Side-chain changes in a minibinder against a Rhodanobacter DUF1905 protein

The starting design is a 76-residue minibinder that lays two helices and the loop between them against a DUF1905 domain-containing protein from Rhodanobacter. All structures here are computer models, and every effect on binding is predicted from them rather than measured.

Target sequence: MKLQIDGQQWRLRIDEDELARLRDGRALDSVSCLPDGAAFGFSLALLPVAQAELRRRGDSWSFGLPLERVEAYVQQLPCKKGLEFVLPAGAAAEWRLLFEVDVRDSVSRRGVPQRPR

Starting design: GPSLAELLEELRNANSGYDFLHKWYGELNDPKWPKIKAHNEKMIARLEKKILAKGGKKKLAEYKKKLAARRAKAAQ

On binder helix 1, E10 lies against the like-charged target D24, N13 hydrogen-bonds to target D24 and R26, and S16 touches that same arginine. The helix then crosses the target's strands, placing F20 on target A27, S43 and A45, and L21 on target L47. Binder W24 covers target R55 to R57 and S60 to S62, binder Y25 hydrogen-bonds to target E53, and binder L28 rests on target R57. Further along, binder D30 and K32 form salt bridges with target R55 and E53, respectively, while K35, I36 and H39 of binder helix 2 gather around target P48.

Each step mutates the running best, initially the starting design, and is compared with it. All mutations are in the binder.

Step 1. R12→E and L21→S, both in helix 1, together rank higher than the start. Position 12 only grazes target R26 with either side chain, and the small serine gives up most of leucine's contact with target L47. Nearby, hydrogen bonds appear from binder N13, S16 and G17 to the backbone of target R26, A27 and G25, respectively, while binder K35 loses its bond to the backbone of target P48. The helix may settle more closely against the target loop around R26, but neither mutation can be credited alone. Both are carried forward.

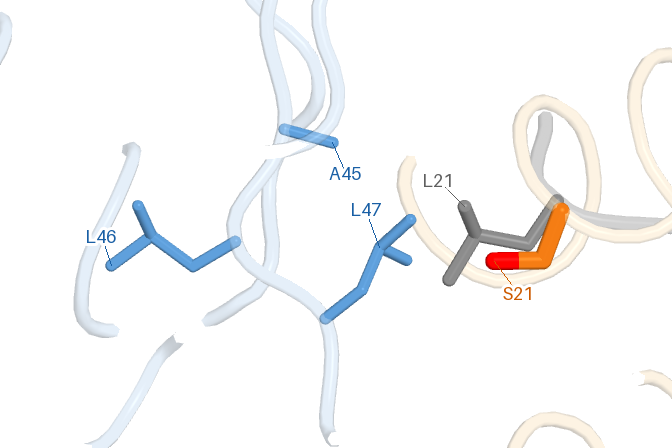
Binder L21→S beside target A45, L46 and L47, with the old side chain in gray, the new one in orange and target residues in blue. The close-ups each come from a single predicted structure, whose polar contacts are dashed; the text follows the consensus of the predictions, so the two can differ.

Step 2. With D30→A and I36→Q, the design ranks far lower, and the running best stands. Alanine in the binder's loop cannot replace aspartate's salt bridge to target R55, and glutamine puts a polar amide where isoleucine lies against target P48. The variant has no reliable placement on the target, and either loss could be responsible.

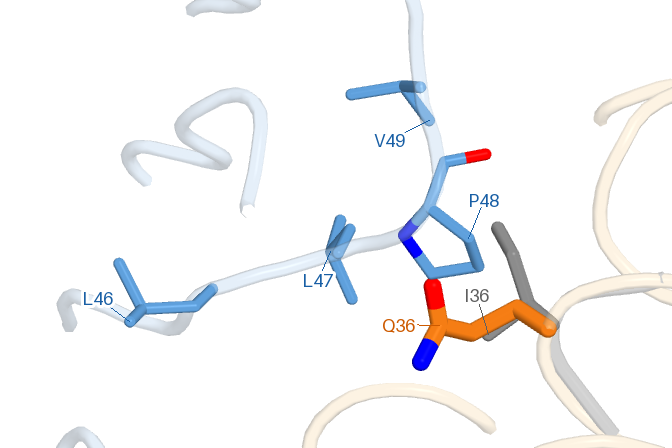
Binder I36→Q near target L47, P48 and V49, with the variant superimposed on the earlier design's pose.

Step 3. D30→K alone is predicted to be very harmful and is set aside. It replaces the acidic partner of target R55 with a positive side chain, and no dependable binding arrangement emerges. Turning an attraction into a repulsion is the likely cause.

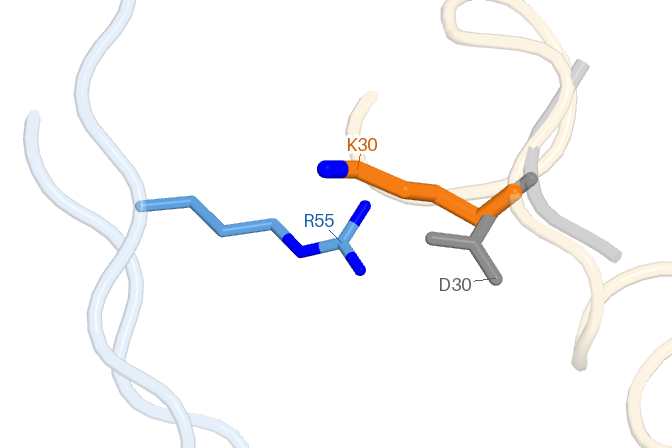
Binder D30→K and target R55, with the variant superimposed on the earlier design's pose.

Step 4. The predicted effect of K32→Y is strongly negative, so lysine stays. This helix 2 lysine pairs with target E53, although it also lies near the positive target R55. Tyrosine leans on target V49 instead, while binder S16 and G17 lose their hydrogen bonds to the target and binder F20 loses a contact with target L47. The salt bridge seems worth more than the new packing and the relief from a like charge.

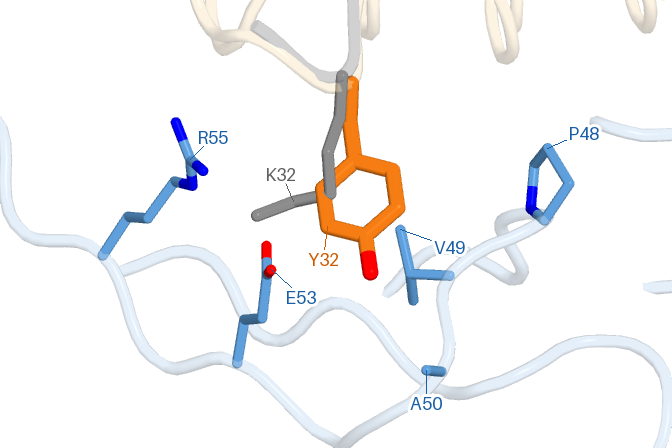
Binder K32→Y among target V49, E53 and R55.

Step 5. W24→E outperforms the running best in silico and is carried forward. Tryptophan's broad coverage of the target's strands gives way to packing and a salt bridge with target R57, and the backbone hydrogen bond with target R55 persists. Binder K35 regains its bond to target P48 and binder I36 reaches target L47, though the binder's S16 and G17 hydrogen bonds and its F20 contact with target L47 disappear. Beside these arginines, a complementary charge appears more useful than a large ring.

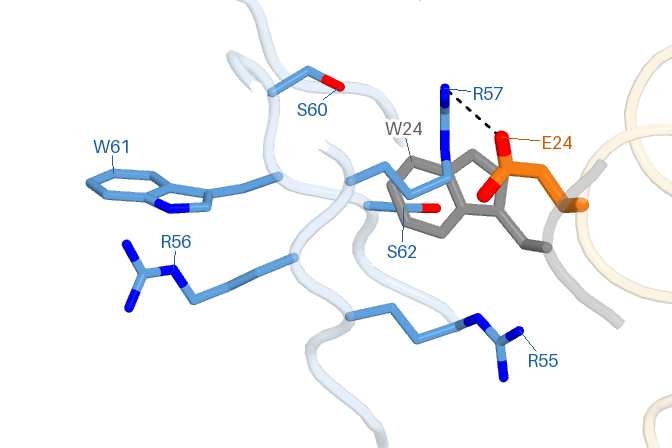
Binder W24→E against target R55 to R57 and S60 to S62.

Step 6. Combining E24→W with K35→D ranks lower, and neither is kept. Tryptophan recovers its wide footprint at the expense of the salt bridge to target R57. Aspartate hardly reaches target P48, where lysine both packs and donates a hydrogen bond to the backbone. Binder F20 gains contacts with target L47 and S62, but binder E10 and I36 come away from target D24 and L47, respectively. The result agrees with step 5, although the share due to position 35 is unclear.

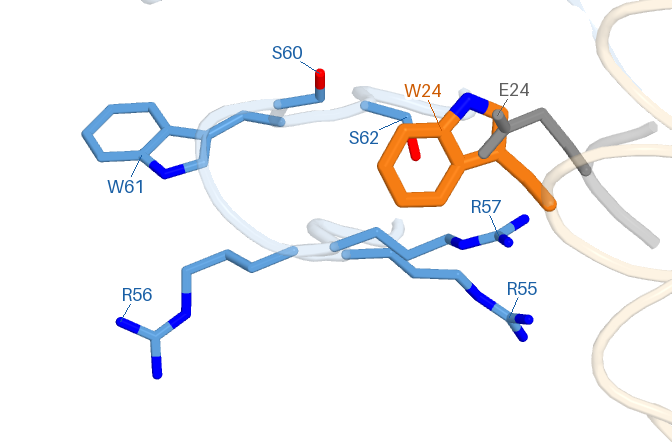
Binder E24→W against target R55 to R57 and S60 to S62.

Step 7. G17→E with K35→F underperforms by a wide margin in silico and is dropped. Binder G17, having no side chain, just brushes the target loop from G25 to A27. Glutamate instead forms salt bridges with target R55 and R57 in a shifted pose, where binder N13 no longer hydrogen-bonds to target D24. Phenylalanine still touches target P48 but cannot supply lysine's hydrogen bond. New salt bridges may be a poor bargain when the rest of the interface moves with them, though the two mutations are not separated here.

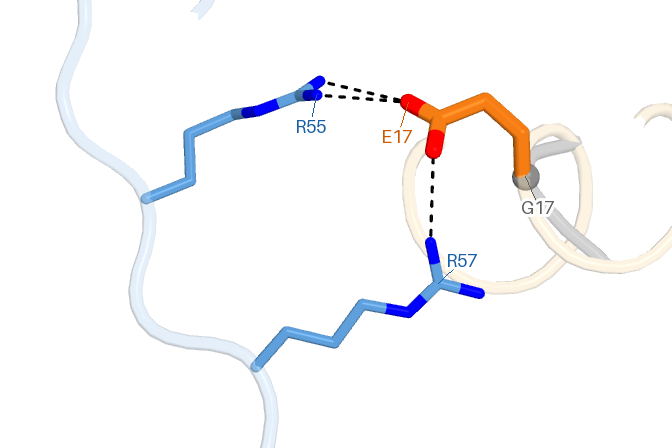
Binder G17→E with target R55 and R57, the old binder being superimposed on the new pose.

Step 8. E12→Q ranks far lower, leaving glutamate in place. The mutation swaps a carboxylate for a neutral amide of similar size, and the binder can no longer be placed with confidence. Since binder E12 only skims target R26, the contacts do not explain so large an effect.

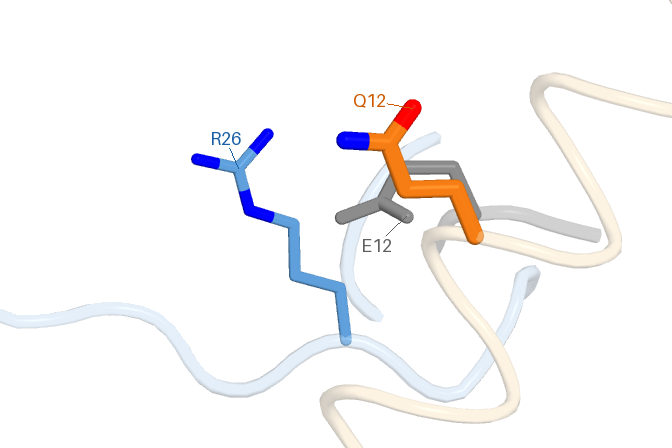
Binder E12→Q beside target R26.

Step 9. F20→N has a strongly negative predicted effect and is not retained. Phenylalanine lies over the small side chains of target A27, S43 and A45, which leave room for a flat, nonpolar ring. The shorter, polar asparagine probably cannot cover this patch, and the variant finds no convincing fit.

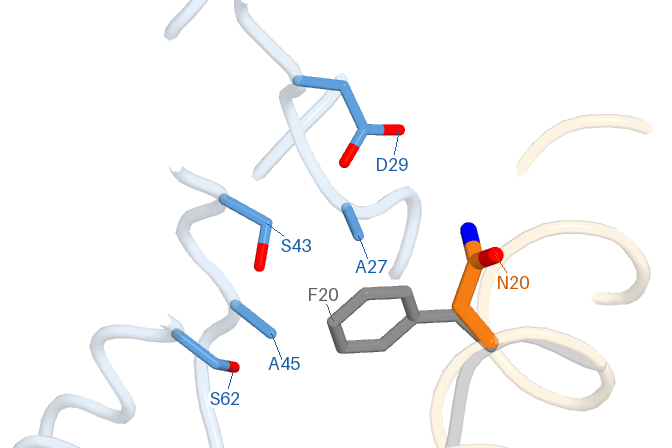
Binder F20→N over target A27, S43 and A45, with the variant overlaid on the earlier design's pose.

Step 10. E10→D is predicted to do substantial harm, and the running best is unchanged. Glutamate rests against target D24 despite their shared charge, whereas the aspartate variant has no trustworthy pose. One possibility is that the shorter side chain keeps the repulsion while having less freedom to turn its charge away.

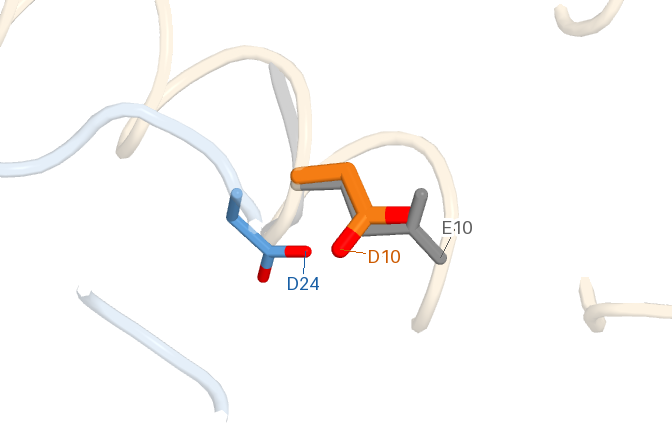
Binder E10→D next to target D24, with the variant overlaid on the earlier design's pose.

Step 11. After Y25→I, the design ranks far below the running best, so tyrosine remains. It lies against target L47, E53 and R55 and hydrogen-bonds to that glutamate. Isoleucine offers neither the ring's reach nor its hydroxyl, and the binder's position becomes uncertain. This partly charged patch seems to need more than a hydrophobic side chain.

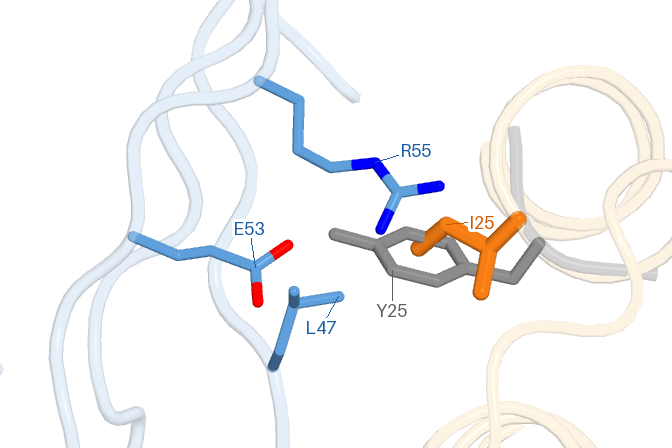
Binder Y25→I among target L47, E53 and R55, with the variant overlaid on the earlier design's pose.

Step 12. N13→F and K32→S together greatly underperform in silico, and both are discarded. Phenylalanine's ring cannot reproduce asparagine's hydrogen bonds to target D24 and R26. Serine lacks the charge and length with which lysine pairs with target E53 and touches target V49. No well-defined complex results, plausibly because both helices lose a polar anchor at once.

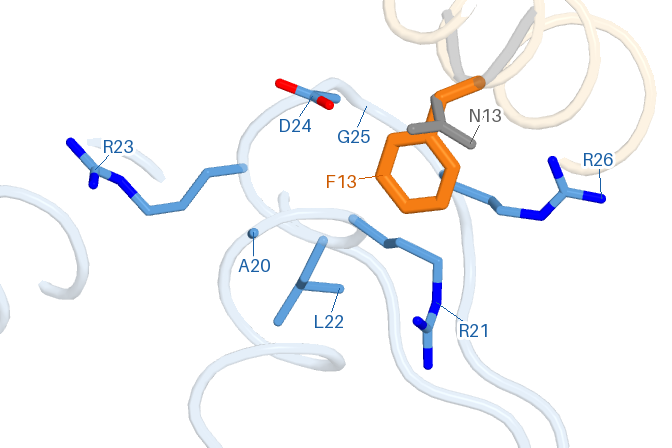
Binder N13→F near target D24, G25 and R26, with the variant placed in the earlier design's pose.

Step 13. The pair N13→I and K35→R ranks far lower and goes no further. Isoleucine removes the amide that engages target D24 and R26, while arginine keeps the positive charge near target P48 but in a bulkier group. With no credible pose, the new contacts are unknown. Position 13 undergoes the more drastic chemical change, but either mutation could contribute.

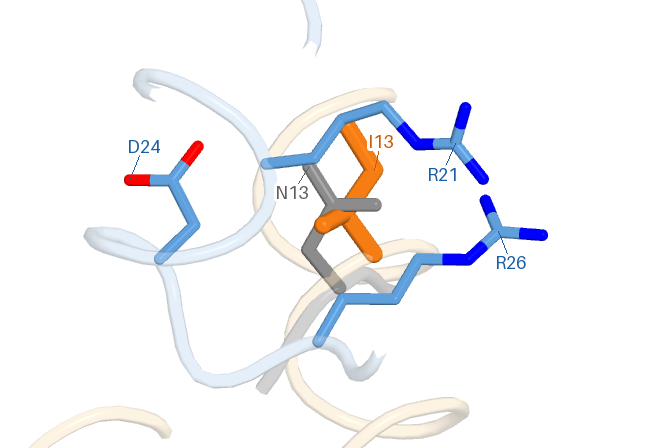
Binder N13→I with target R21, D24 and R26.

Step 14. For K32→N with I36→Y, the predicted effect is large and negative, and neither is adopted. Asparagine makes no lasting contact with the target, so the salt bridge to target E53 is gone. Tyrosine keeps isoleucine's contact with target P48 but trades target L47 for V49, and binder Y25 stops packing against target E53. As in step 4, weaker engagement of that glutamate may matter, although the bulk at position 36 could too.

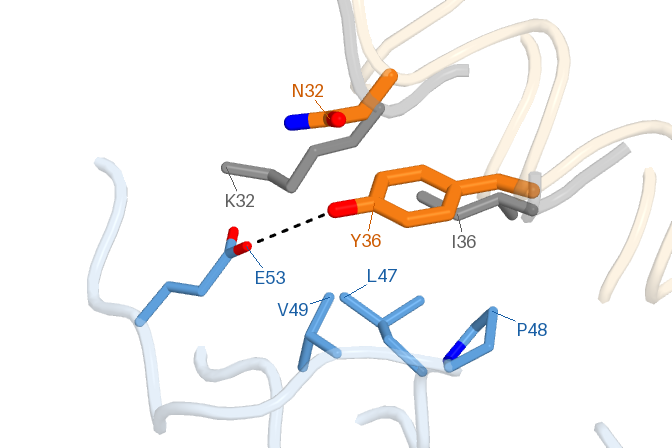
Binder I36→Y and K32→N beside target L47, P48, V49 and E53.

Step 15. E24→Y ranks much lower, so glutamate is retained. Tyrosine lies on target R57 and S62 but has neither the salt bridge to target R57 nor the backbone hydrogen bond with target R55. Binder K35 also loses its bond to target P48. A new hydrogen bond from binder Y25 to target R55 and a salt bridge from binder E27 to target R57 apparently do not compensate. Both aromatic residues tried at position 24 fare worse than the acid.

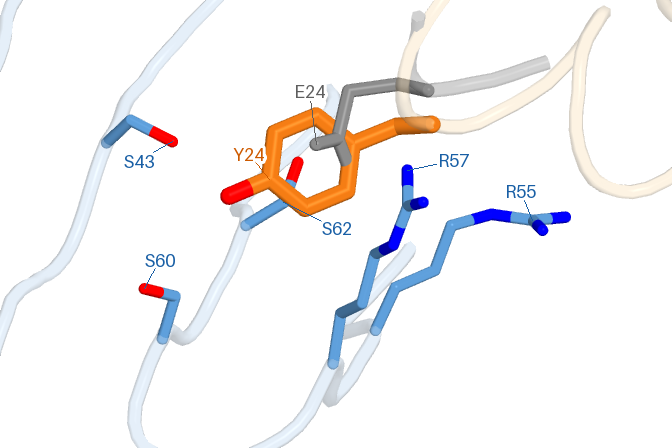
Binder E24→Y near target R55, R57 and S62.

Step 16. E10→K is predicted to be helpful and joins the running best. Lysine preserves the packing against target D24 and replaces a like-charge encounter with a salt bridge. No other contacts change, which points to the charge reversal as the source of the gain.

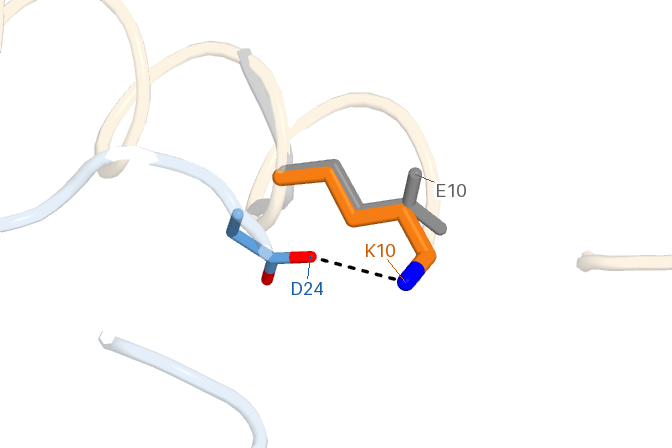
Binder E10→K next to target D24.

Step 17. L28→Y together with K32→Y underperforms in silico, and the running best holds. Binder Y28 rests on target R57, which leucine only grazes in this background. Binder Y32 touches target V49 and E53 but cannot form a salt bridge, and binder E24 loses its backbone hydrogen bond with target R55 as binder M43 leaves target D24. Added aromatic contact again seems a poor substitute for a charge pair. The drop is milder than in step 4, but the backgrounds differ, so L28→Y cannot be credited with softening it.

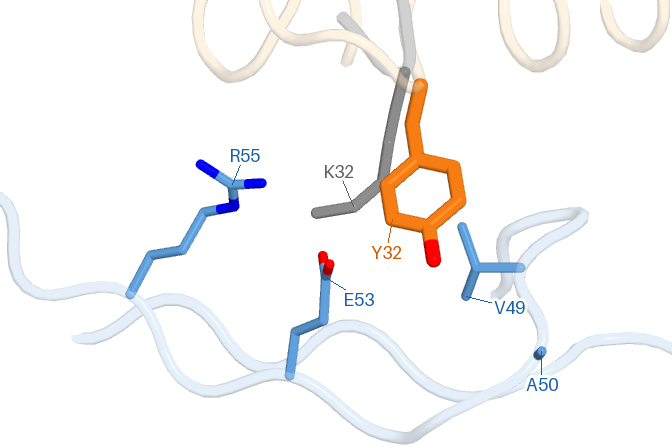
Binder K32→Y beside target V49, A50, E53 and R55.

Step 18. K10→R is predicted to be harmless, ranking about level with the running best, which keeps its lysine. Arginine still lies against target D24, although the salt bridge is absent. This suggests that having a positive rather than a negative charge here matters more than the exact geometry of the pair.

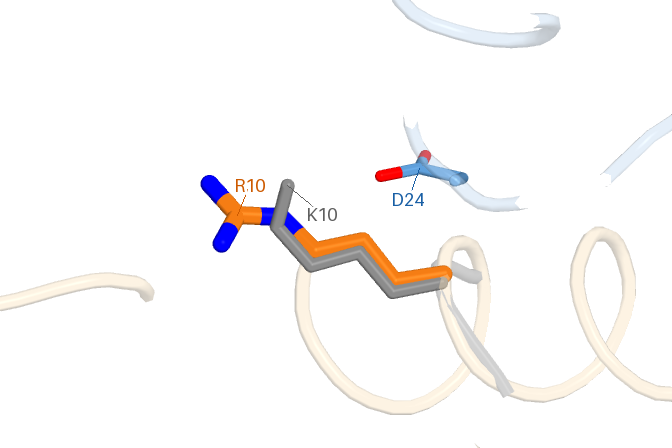
Binder K10→R next to target D24.

Step 19. N13→G ranks far lower and is not carried forward. Asparagine packs and hydrogen-bonds with target D24 and R26, whereas glycine makes only glancing contact there. Binder K35 also loses its hydrogen bond to target P48. This single mutation supports what steps 12 and 13 could only suggest, that the amide is an important anchor, although glycine may also destabilize the helix.

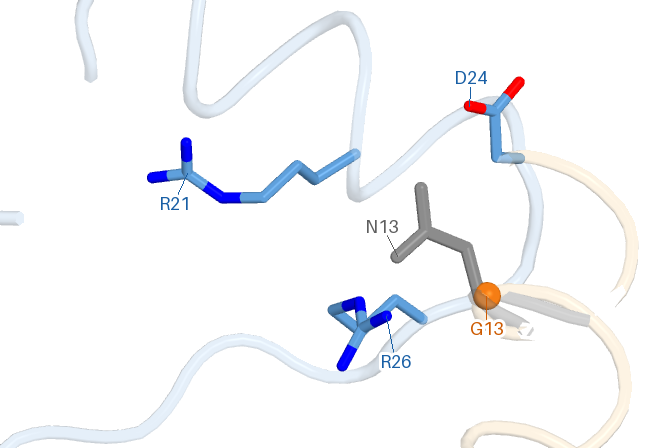
Binder N13→G with target R21, D24 and R26.

The best design of the series is the one from step 16, which carries E10→K, R12→E, L21→S and W24→E. It ranks far higher than the start, and its interface is predicted with confidence.

Final design: GPSLAELLEKLENANSGYDFSHKEYGELNDPKWPKIKAHNEKMIARLEKKILAKGGKKKLAEYKKKLAARRAKAAQ

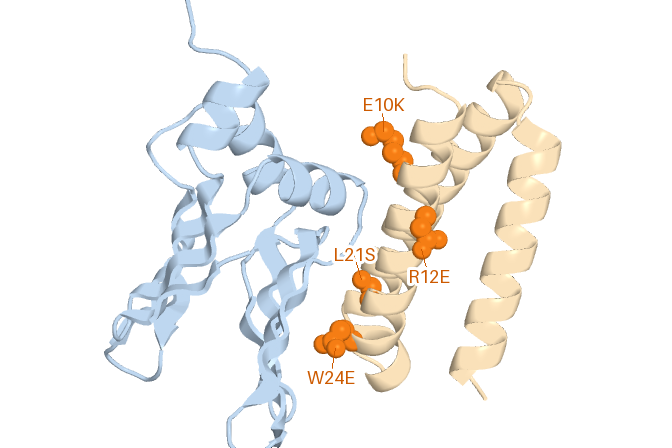
The whole final complex, with the target in pale blue, the binder in pale orange and the side chains that differ from the start as orange spheres.

For this target, the predictions favor a binder whose charges match their local surroundings. That means lysine or arginine at position 10 beside target D24, glutamate at 24 for target R57, aspartate at 30 for target R55, and lysine at 32 for target E53. Between these, they favor asparagine at 13 to hydrogen-bond with target D24 and R26, phenylalanine at 20 over the patch of small target residues, and tyrosine at 25 to supply both a ring and a hydroxyl near target L47 and E53. Glutamate is preferred to glutamine at 12 for reasons the contacts do not reveal. Binder G17, S21, K35 and I36 also belong to the favored design, though the evidence for them comes only from paired mutations.

The predictions argue against an acid facing target D24, a base at binder position 30, and stripping away the amide at 13 or the rings at 20 and 25. They also disfavor aromatic side chains at binder positions 24 and 32, where a ring touches the target but takes the place of a salt bridge.